The surface that this nanobody covered on its target was a patchwork of short helices, the loops beside them and a stretch of strand, with greasy side chains lying among charged ones. The target was the phosphohistidine phosphatase SixA from Sedimenticola.

Here is the target's sequence: MKIIFIRHAIAEDRTTFAKSGKSDALRPLSEKGIKRMEQSRQGLQRVEPVADYIISSELMRAIQTADLISEVYPEAERKAISQLNPGSNPAKLNKRLAELPPDSTILLIGHEPDLSELISWYTNGSHFNFLQLKRGAACLLEFKGSPEPASAEMIWLLPPRQLRSLGQKK

And here is the starting nanobody: QVQLQESGGGLVQAGGSLRLSCAASGSTSSIVLMGWYRQAPGKQRELVAVIIVSLIDYADSVKGRFTISRDNAKNTVYLQMDSLRPEDTAVYYCNAQLFGLSTIDYWGQGTQVTVSS

Modelled complex:
């Protein structure tokens, strides 16, 4: 199984959005976040041409990021799940992922620090973070079969600037 | 394409209860979000409650008094409003968004809720 962990794109400023009185769960991507993710998704598609599932948290900024990415993977099944919401239990997420075909390529759109904790848990069984994902960054983990803790190989980690640069290549 | 129809508004005394309903029709299988907003005279439209897939959230002013729920079989969202106050007087609007890049909100016609002292 291949799992690409993606931190949602740049959202509107939290303090400014809070003045609207709306739930933070509704906080959308900024115009900058949309434009940069449109460039980054091109680079992502070039390094990983096939995706079977595109799965996000239930927060609007993650939903919108996944929707942007889905445009370059039109055959991927699109879902939003609570197990990617901030503060979710990694074991519950793993149970959901283990239900998918073990040869699937899965894109997961979520939040920091949860994604970095998942990457640590899947690579070395630790909850101690050894990396931090920037908004729009992606990290590919590869499993020999269904995902298990301490069983993944990290194949690449691409910051958002590098993804955008890859999307601009001819 | 989603059409929203609200019902259940009316006049109620302070401390009373009302239940609002919003039935969705059209492309309802793509609905990612349903919620309730309200607009009092001279004020901006404000969020009351939202369901995003399975995530539920409320405005601080209604927490503990209002309950949002959904019947997926009927494509209907409900707002149970308990312990109503005169400050809850507003036009209540149903809202939906679909999966996709759309930032376009779908709105119902609105239903008047009036809370008298």
């Amino acid at each position: 199984m291949k799992i690409i962990f993606i931190r949602h794109a740049i959202a509107e400023d939290r303090t400014t959005f809070a003045k609207s009185g709306k739930s933070d769960a509704l906080r959308p991507l900024s115009e900058k976040g949309i434009k940069r993710m449109e460039q980054s998704r091109q680079g992502l598609q070039r390094v990983e041409p096939v995706a079977d599932y595109i799965i996000s948290s239930e927060l609007m900024r993650a939903i919108q990021t996944a929707d942007l990415i889905s445009e370059v993977y039109p055959e991927a099944e699109r879902k939003a799940i609570s197990q990617l919401n901030p503060g979710s239990n990694p074991a519950k997420l793993n149970k959901r992922l283990a239900e998918l075909p073990p040869d699937s390529t899965i894109l997961l759109i979520g939040h920091e620090p949860d994604l970095s904790e998942l990457i640590s848990w899947y690579t070395n069984g630790s909850h101690f973070n050894f990396l931090q994902l920037k908004r729009g960054a992606a990290c590919l983990l590869e499993f020999k079969g269904s995902p298990e803790p301490a069983s993944a190989e990290m194949i690449w980690l691409l910051p958002p600037r590098q993804l955008r640069s890859l999307g601009q290549k001819k | 394409q989603v059409q929203l129809q609200e019902s259940g508004g009316g006049l109620v005394q302070a401390g009373g209860s009302l239940r609002l309903s919003c039935a969705a029709s059209g492309s309802t299988s793509s609905i990612v979000l349903m919620g309730w907003y309200r607009q009092a005279p001279g004020k901006q439209r404000e969020l009351v409650a939202v369901i995003i897939v399975s995530l539920i959230d409320y405005a601080d002013s209604v927490k503990g008094r209002f309950t949002i729920s959904r019947d997926n079989a009927k494509n209907t969202v409900y707002l149970q409003m308990d312990s109503l106050r005169p400050e809850d007087t507003a036009v209540y609007y149903c809202n939906a968004q679909l999966f996709g890049l759309s930032t376009i909100d779908y709105w119902g016609q609105g239903t008047q809720v009036t809370v008298s002292s």

Every structure and every effect on binding was predicted by computer, and none was measured in an experiment. Numbering runs sequentially along each chain, with no antibody scheme. Each variant made one replacement in the best nanobody so far, which I'll call the template, and was compared with it.

Let's begin in CDR3 with T103W. The threonine only grazed the target's Q64. This replacement was predicted to boost binding, and it entered the template. The tryptophan lay against the target's I34, Q64, D67 and L68, while the nanobody's S102 gained a hydrogen bond to D67 and its L101 let go of L68. The broad ring probably covered a partly hydrophobic helical surface that threonine was too short to reach.

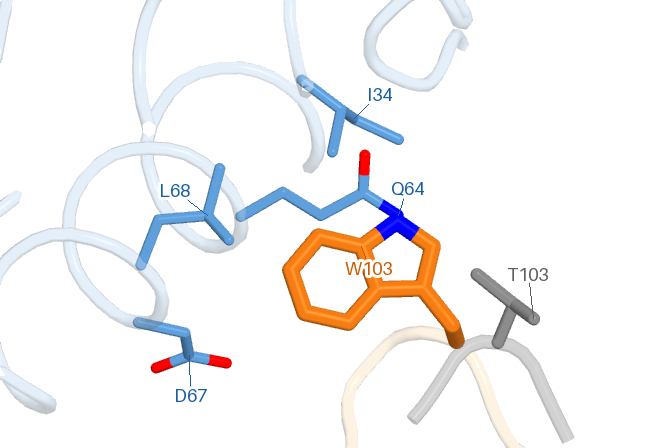
T103W beside the target's I34, Q64, D67 and L68, with the old side chain in gray, the new one in orange and target residues in blue. Here and below, any dashes link polar atoms that lie close in one sampled model; the text follows the consensus of the predictions, so the two can differ.

In the same loop, F99Y replaced a phenylalanine resting on the target's R78 and A80. Computed binding hardly moved, so F99 stayed. Tyrosine kept those contacts, added K79 and formed a hydrogen bond to the backbone of A80. That bond may only have repaid the cost of taking the hydroxyl out of water.

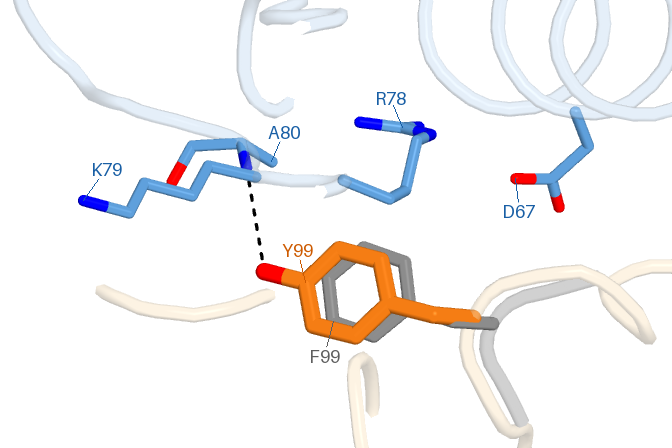
F99Y with the target's D67, R78, K79 and A80.

Q97G removed a CDR3 glutamine that just brushed the target's M60. The variant was expected to be a much weaker binder. Glycine made no lasting contact, and the interface shifted: the nanobody's V32 lost the target's I63, and L47 and V50 lost L26, although L33 and L55 gained contacts. Perhaps a side chain here helped brace CDR3.

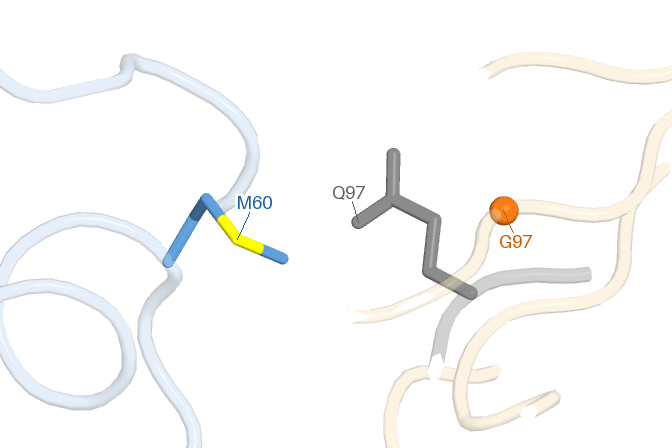
Q97G with the target's M60.

Over in CDR2, L55 sat against the target's A25 and E58, and L55Y exchanged it for an aromatic residue. Predicted binding was about the same, and the template kept leucine. Tyrosine held both contacts and also reached L59, which suggested room for a larger side chain but little reward for it.

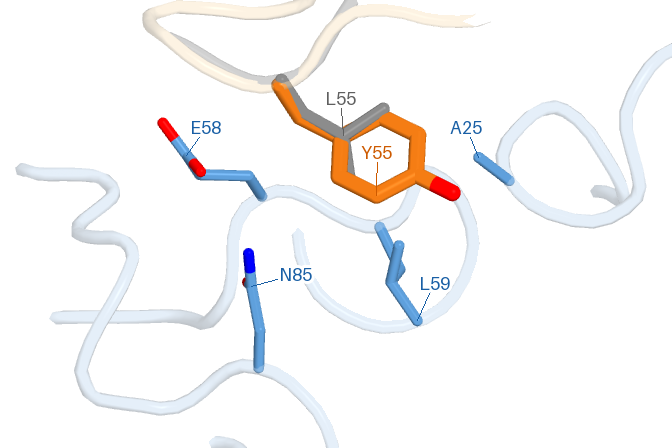
L55Y with the target's A25, E58, L59 and N85.

L55N swapped that same leucine, with its contacts to A25 and E58, for asparagine. Computed binding went down sharply. Asparagine merely skimmed the target's E58, L59 and N85, and the nanobody's L47 and V50 came away from L26. Leucine and tyrosine both offered a sizeable nonpolar surface, which this small amide presumably could not supply.

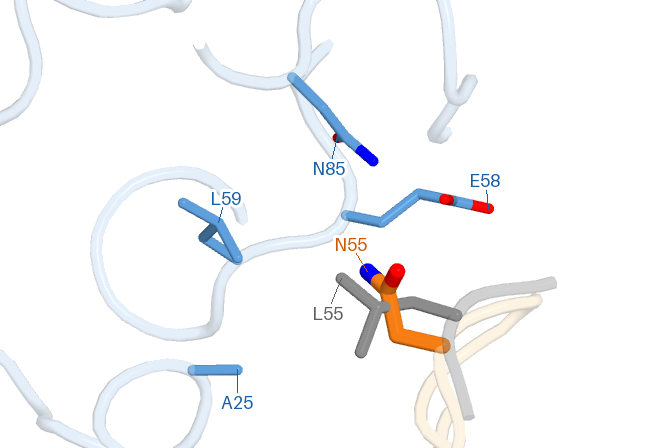
L55N with the target's A25, E58, L59 and N85.

Nearby, V53 leaned on the target's E58, and V53L lengthened it by one carbon. This was predicted to destabilize the complex severely. The variant could not be placed reliably on the target, so there were no new contacts to inspect. My guess is that the space suited a compact, beta-branched residue.

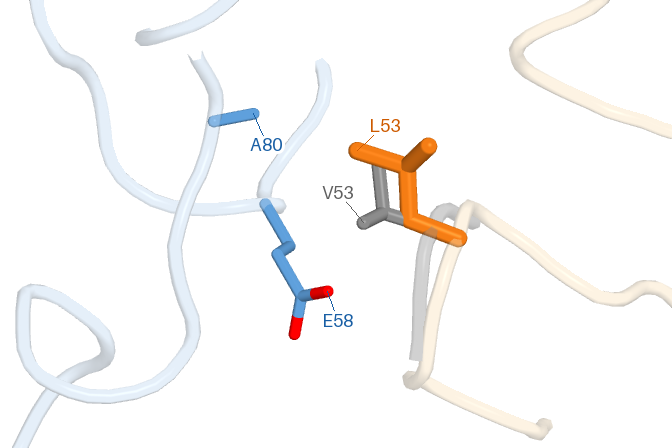
V53L with the target's E58 and A80.

Its neighbor I52 nestled against the target's A25 and L26, and I52G took the side chain away. A far weaker binder was expected, and the binding arrangement was again uncertain. Losing the isoleucine likely left a hydrophobic patch uncovered and made CDR2 floppier.

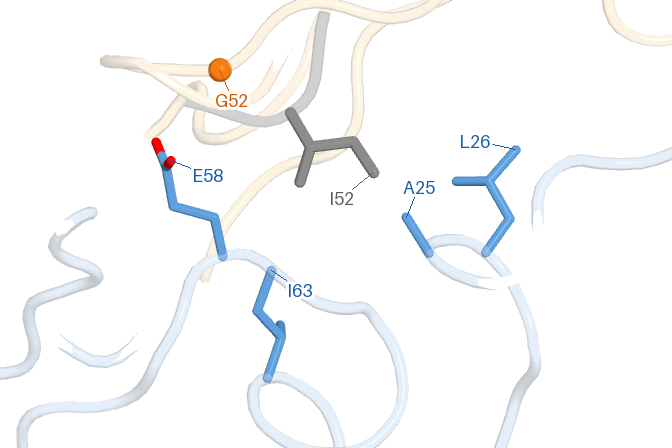
I52G with the target's A25, L26, E58 and I63.

D57T changed a CDR2 aspartate that both touched the target's S23 and hydrogen-bonded to it. The complex was predicted to be about as stable as before, and D57 remained. Threonine kept the touch without the bond. Elsewhere, the nanobody's I52 and L55 lost A25, while F99 picked up K79. The hydrogen bond seemed dispensable.

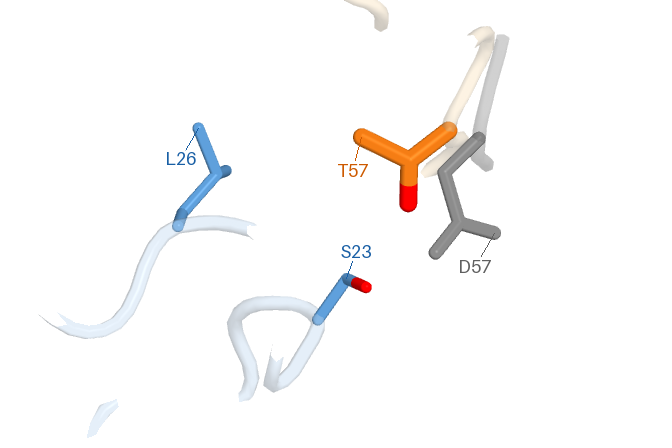
D57T with the target's S23 and L26.

Back in CDR3, D105E extended an aspartate that had no steady contact with the target. Computed binding went up, and E105 joined W103 in the template. The glutamate had no steady contact either, and the only gain was between the nanobody's F99 and the target's K79. An effect on loop shape was possible, but the contacts did not really explain this result.

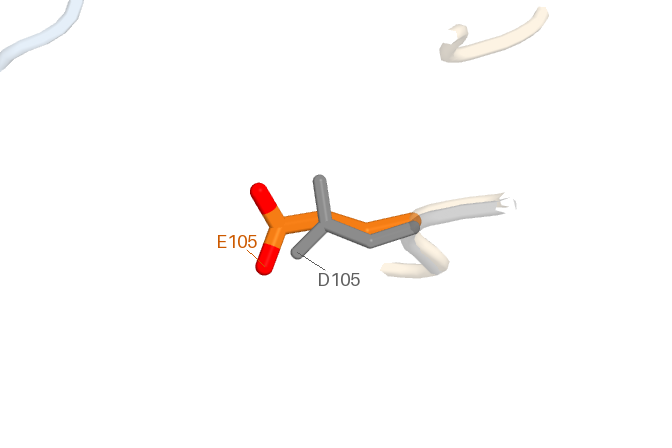
D105E, with no target residue close enough to be drawn.

S54 in CDR2 hydrogen-bonded to the target's E58 through both its backbone and its side chain, and S54A removed the hydroxyl. The replacement was predicted to diminish binding. Only the backbone bond survived. A hydroxyl is a good partner for a carboxylate, so its loss was the likely cause.

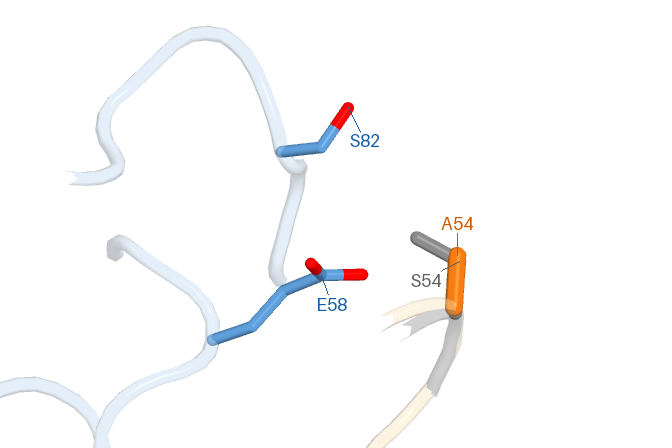
S54A with the target's E58 and S82.

G100Y put a bulky ring in place of a CDR3 glycine whose backbone hydrogen-bonded to the target's D67. Predicted binding fell steeply. Tyrosine found no stable partner, and the neighboring F99 lost the target's R78, K79 and A80, though W103 gained M60. The loop probably depended on glycine's small size or unusual backbone freedom to lie against the target.

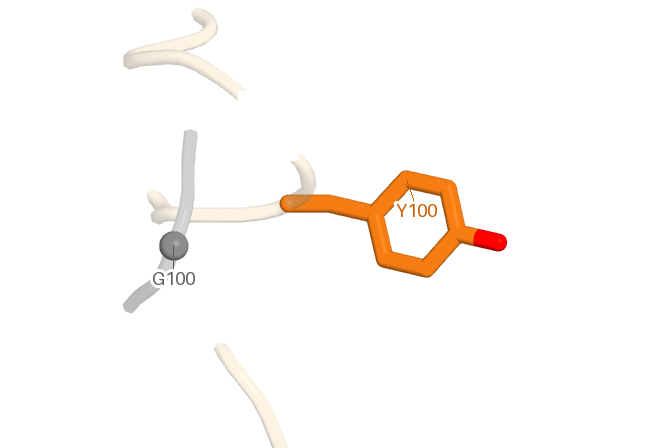
G100Y, with the old binder laid onto the new pose and no target residue close enough to be drawn.

W103T restored the original threonine, now with E105 present, replacing the ring that covered the target's I34, Q64, D67 and L68. This variant was expected to be a weaker binder, so tryptophan stayed. Threonine once more only grazed Q64, and the nanobody's F99 lost K79. The comparison had now pointed to the value of the large ring from both directions.

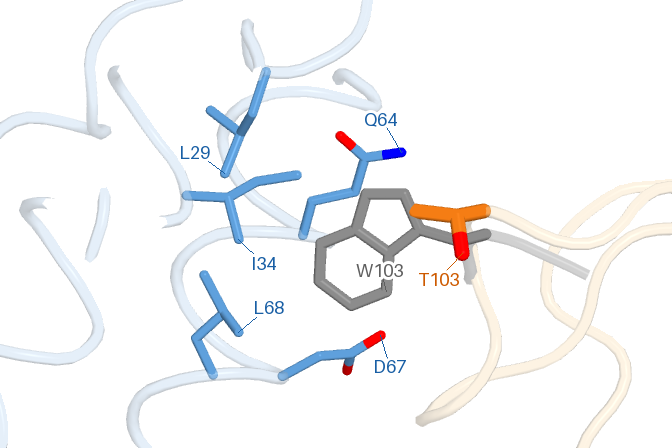
W103T with the target's L29, I34, Q64, D67 and L68.

L55G stripped away the leucine that lay against the target's A25 and E58 and, in this template, also made a backbone hydrogen bond to E58. It was predicted to destabilize the complex greatly. No dependable placement emerged. Taken with tyrosine and asparagine, glycine suggested that this position needed hydrophobic bulk more than one exact shape.

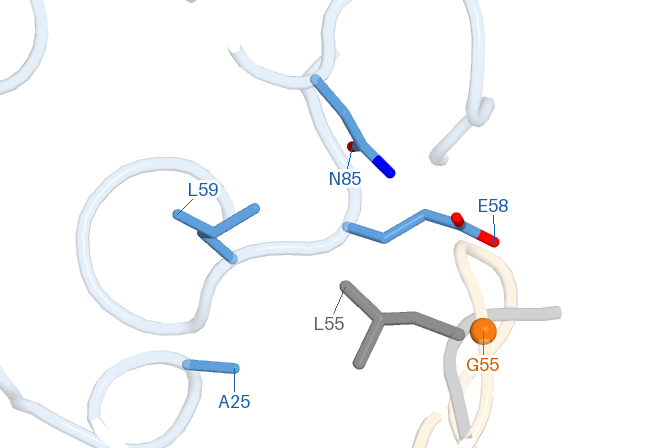
L55G laid onto the earlier design's pose, with the target's A25, E58, L59 and N85.

D57G removed the aspartate that touched and hydrogen-bonded to the target's S23. Down went computed binding. Glycine held no steady contact, and the nanobody's L55 lost A25. Since threonine had been tolerated, what mattered was probably having a side chain to meet S23 or steady the loop, more than the charge.

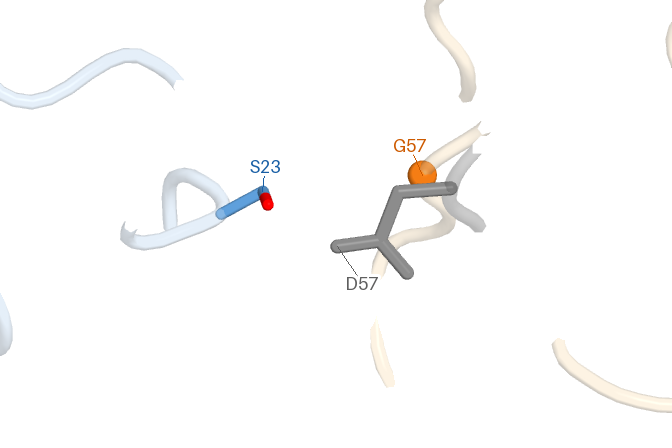
D57G with the target's S23.

L101M exchanged a CDR3 leucine that by now made only glancing contact with the target's D67. The predicted effect on binding was negligible, and leucine was retained. Methionine brushed D67 just as lightly, as you might expect for a similar side chain at the rim of an interface.

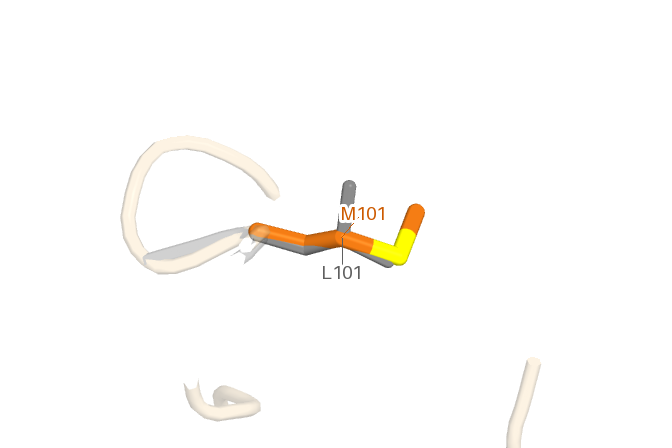
L101M, with no target residue close enough to be drawn.

Q97R placed arginine where glutamine had been only just in reach of the target's M60. The replacement was predicted to stabilize the complex, and it was carried into the template. Arginine settled against M60, while the nanobody's V50 lost L26. Methionine offers no charged partner, so the benefit plausibly came from the longer side chain lying along it. That fitted the trend from glycine through glutamine.

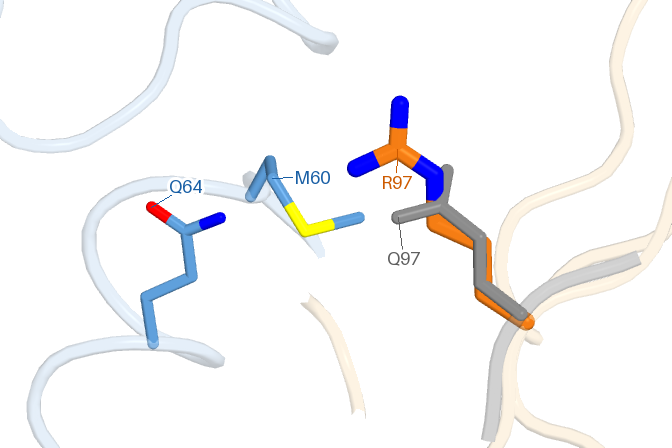
Q97R with the target's M60 and Q64.

F99T took away the ring that now spanned the target's R78, K79 and A80. It was predicted to diminish binding, and phenylalanine stayed. Threonine left the strand and hydrogen-bonded to D67, while the nanobody's S102 lost a hydrogen bond to that residue. New contacts from L33 to the target's L26 and from L55 to L59 did not compensate. With tyrosine tolerated, the strand appeared to favor a flat aromatic face.

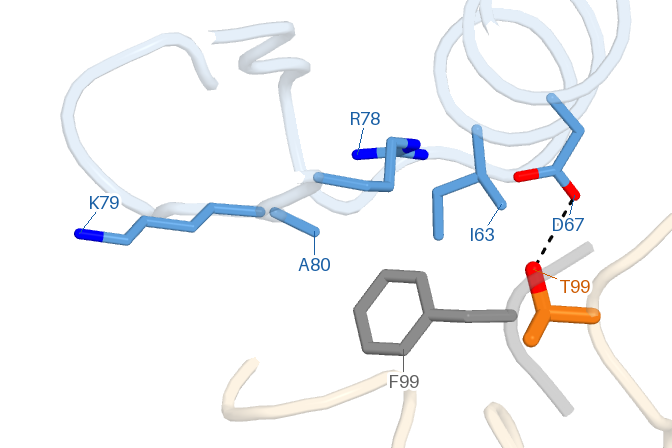
F99T with the target's I63, D67, R78, K79 and A80.

That left the best design carrying T103W, D105E and Q97R, all in CDR3. It was expected to be a much stronger binder than the starting nanobody, and its interface was modelled with confidence.

Here is its sequence: QVQLQESGGGLVQAGGSLRLSCAASGSTSSIVLMGWYRQAPGKQRELVAVIIVSLIDYADSVKGRFTISRDNAKNTVYLQMDSLRPEDTAVYYCNARLFGLSWIEYWGQGTQVTVSS

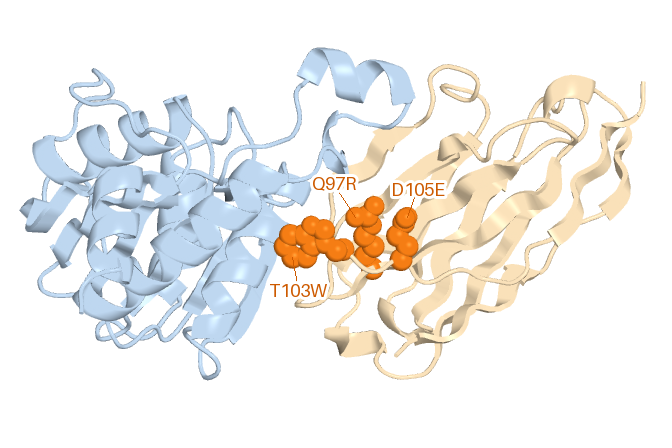
The whole final complex, with the target in pale blue, the binder in pale orange and the side chains that differ from the start as orange spheres.

So what did this target want from a binder? In CDR3, the predictions favored a large ring at 103 over the target's I34, Q64 and L68, an aromatic at 99 along R78 to A80, and a long side chain at 97 against M60. They favored glycine at 100, which hydrogen-bonded to D67 alongside S102, and, for unclear reasons, glutamate at 105.

In CDR2, they favored hydrophobic bulk at 52 and 55, covering the target's A25, L26 and E58, with a compact valine at 53 and a serine hydroxyl at 54 for E58. Either aspartate or threonine served at 57, facing S23. The nanobody's V32 and L47 completed the interface, but were never varied.

The changes to avoid, by these predictions, were glycine at 52, 55, 57 or 97, small polar residues at 55, 99 or 103, loss of the hydroxyl at 54, and extra bulk at 53 or 100. Gaining a hydrogen bond was not enough by itself to raise computed binding, and the clearest gains came where a longer side chain covered surface that had been only lightly touched.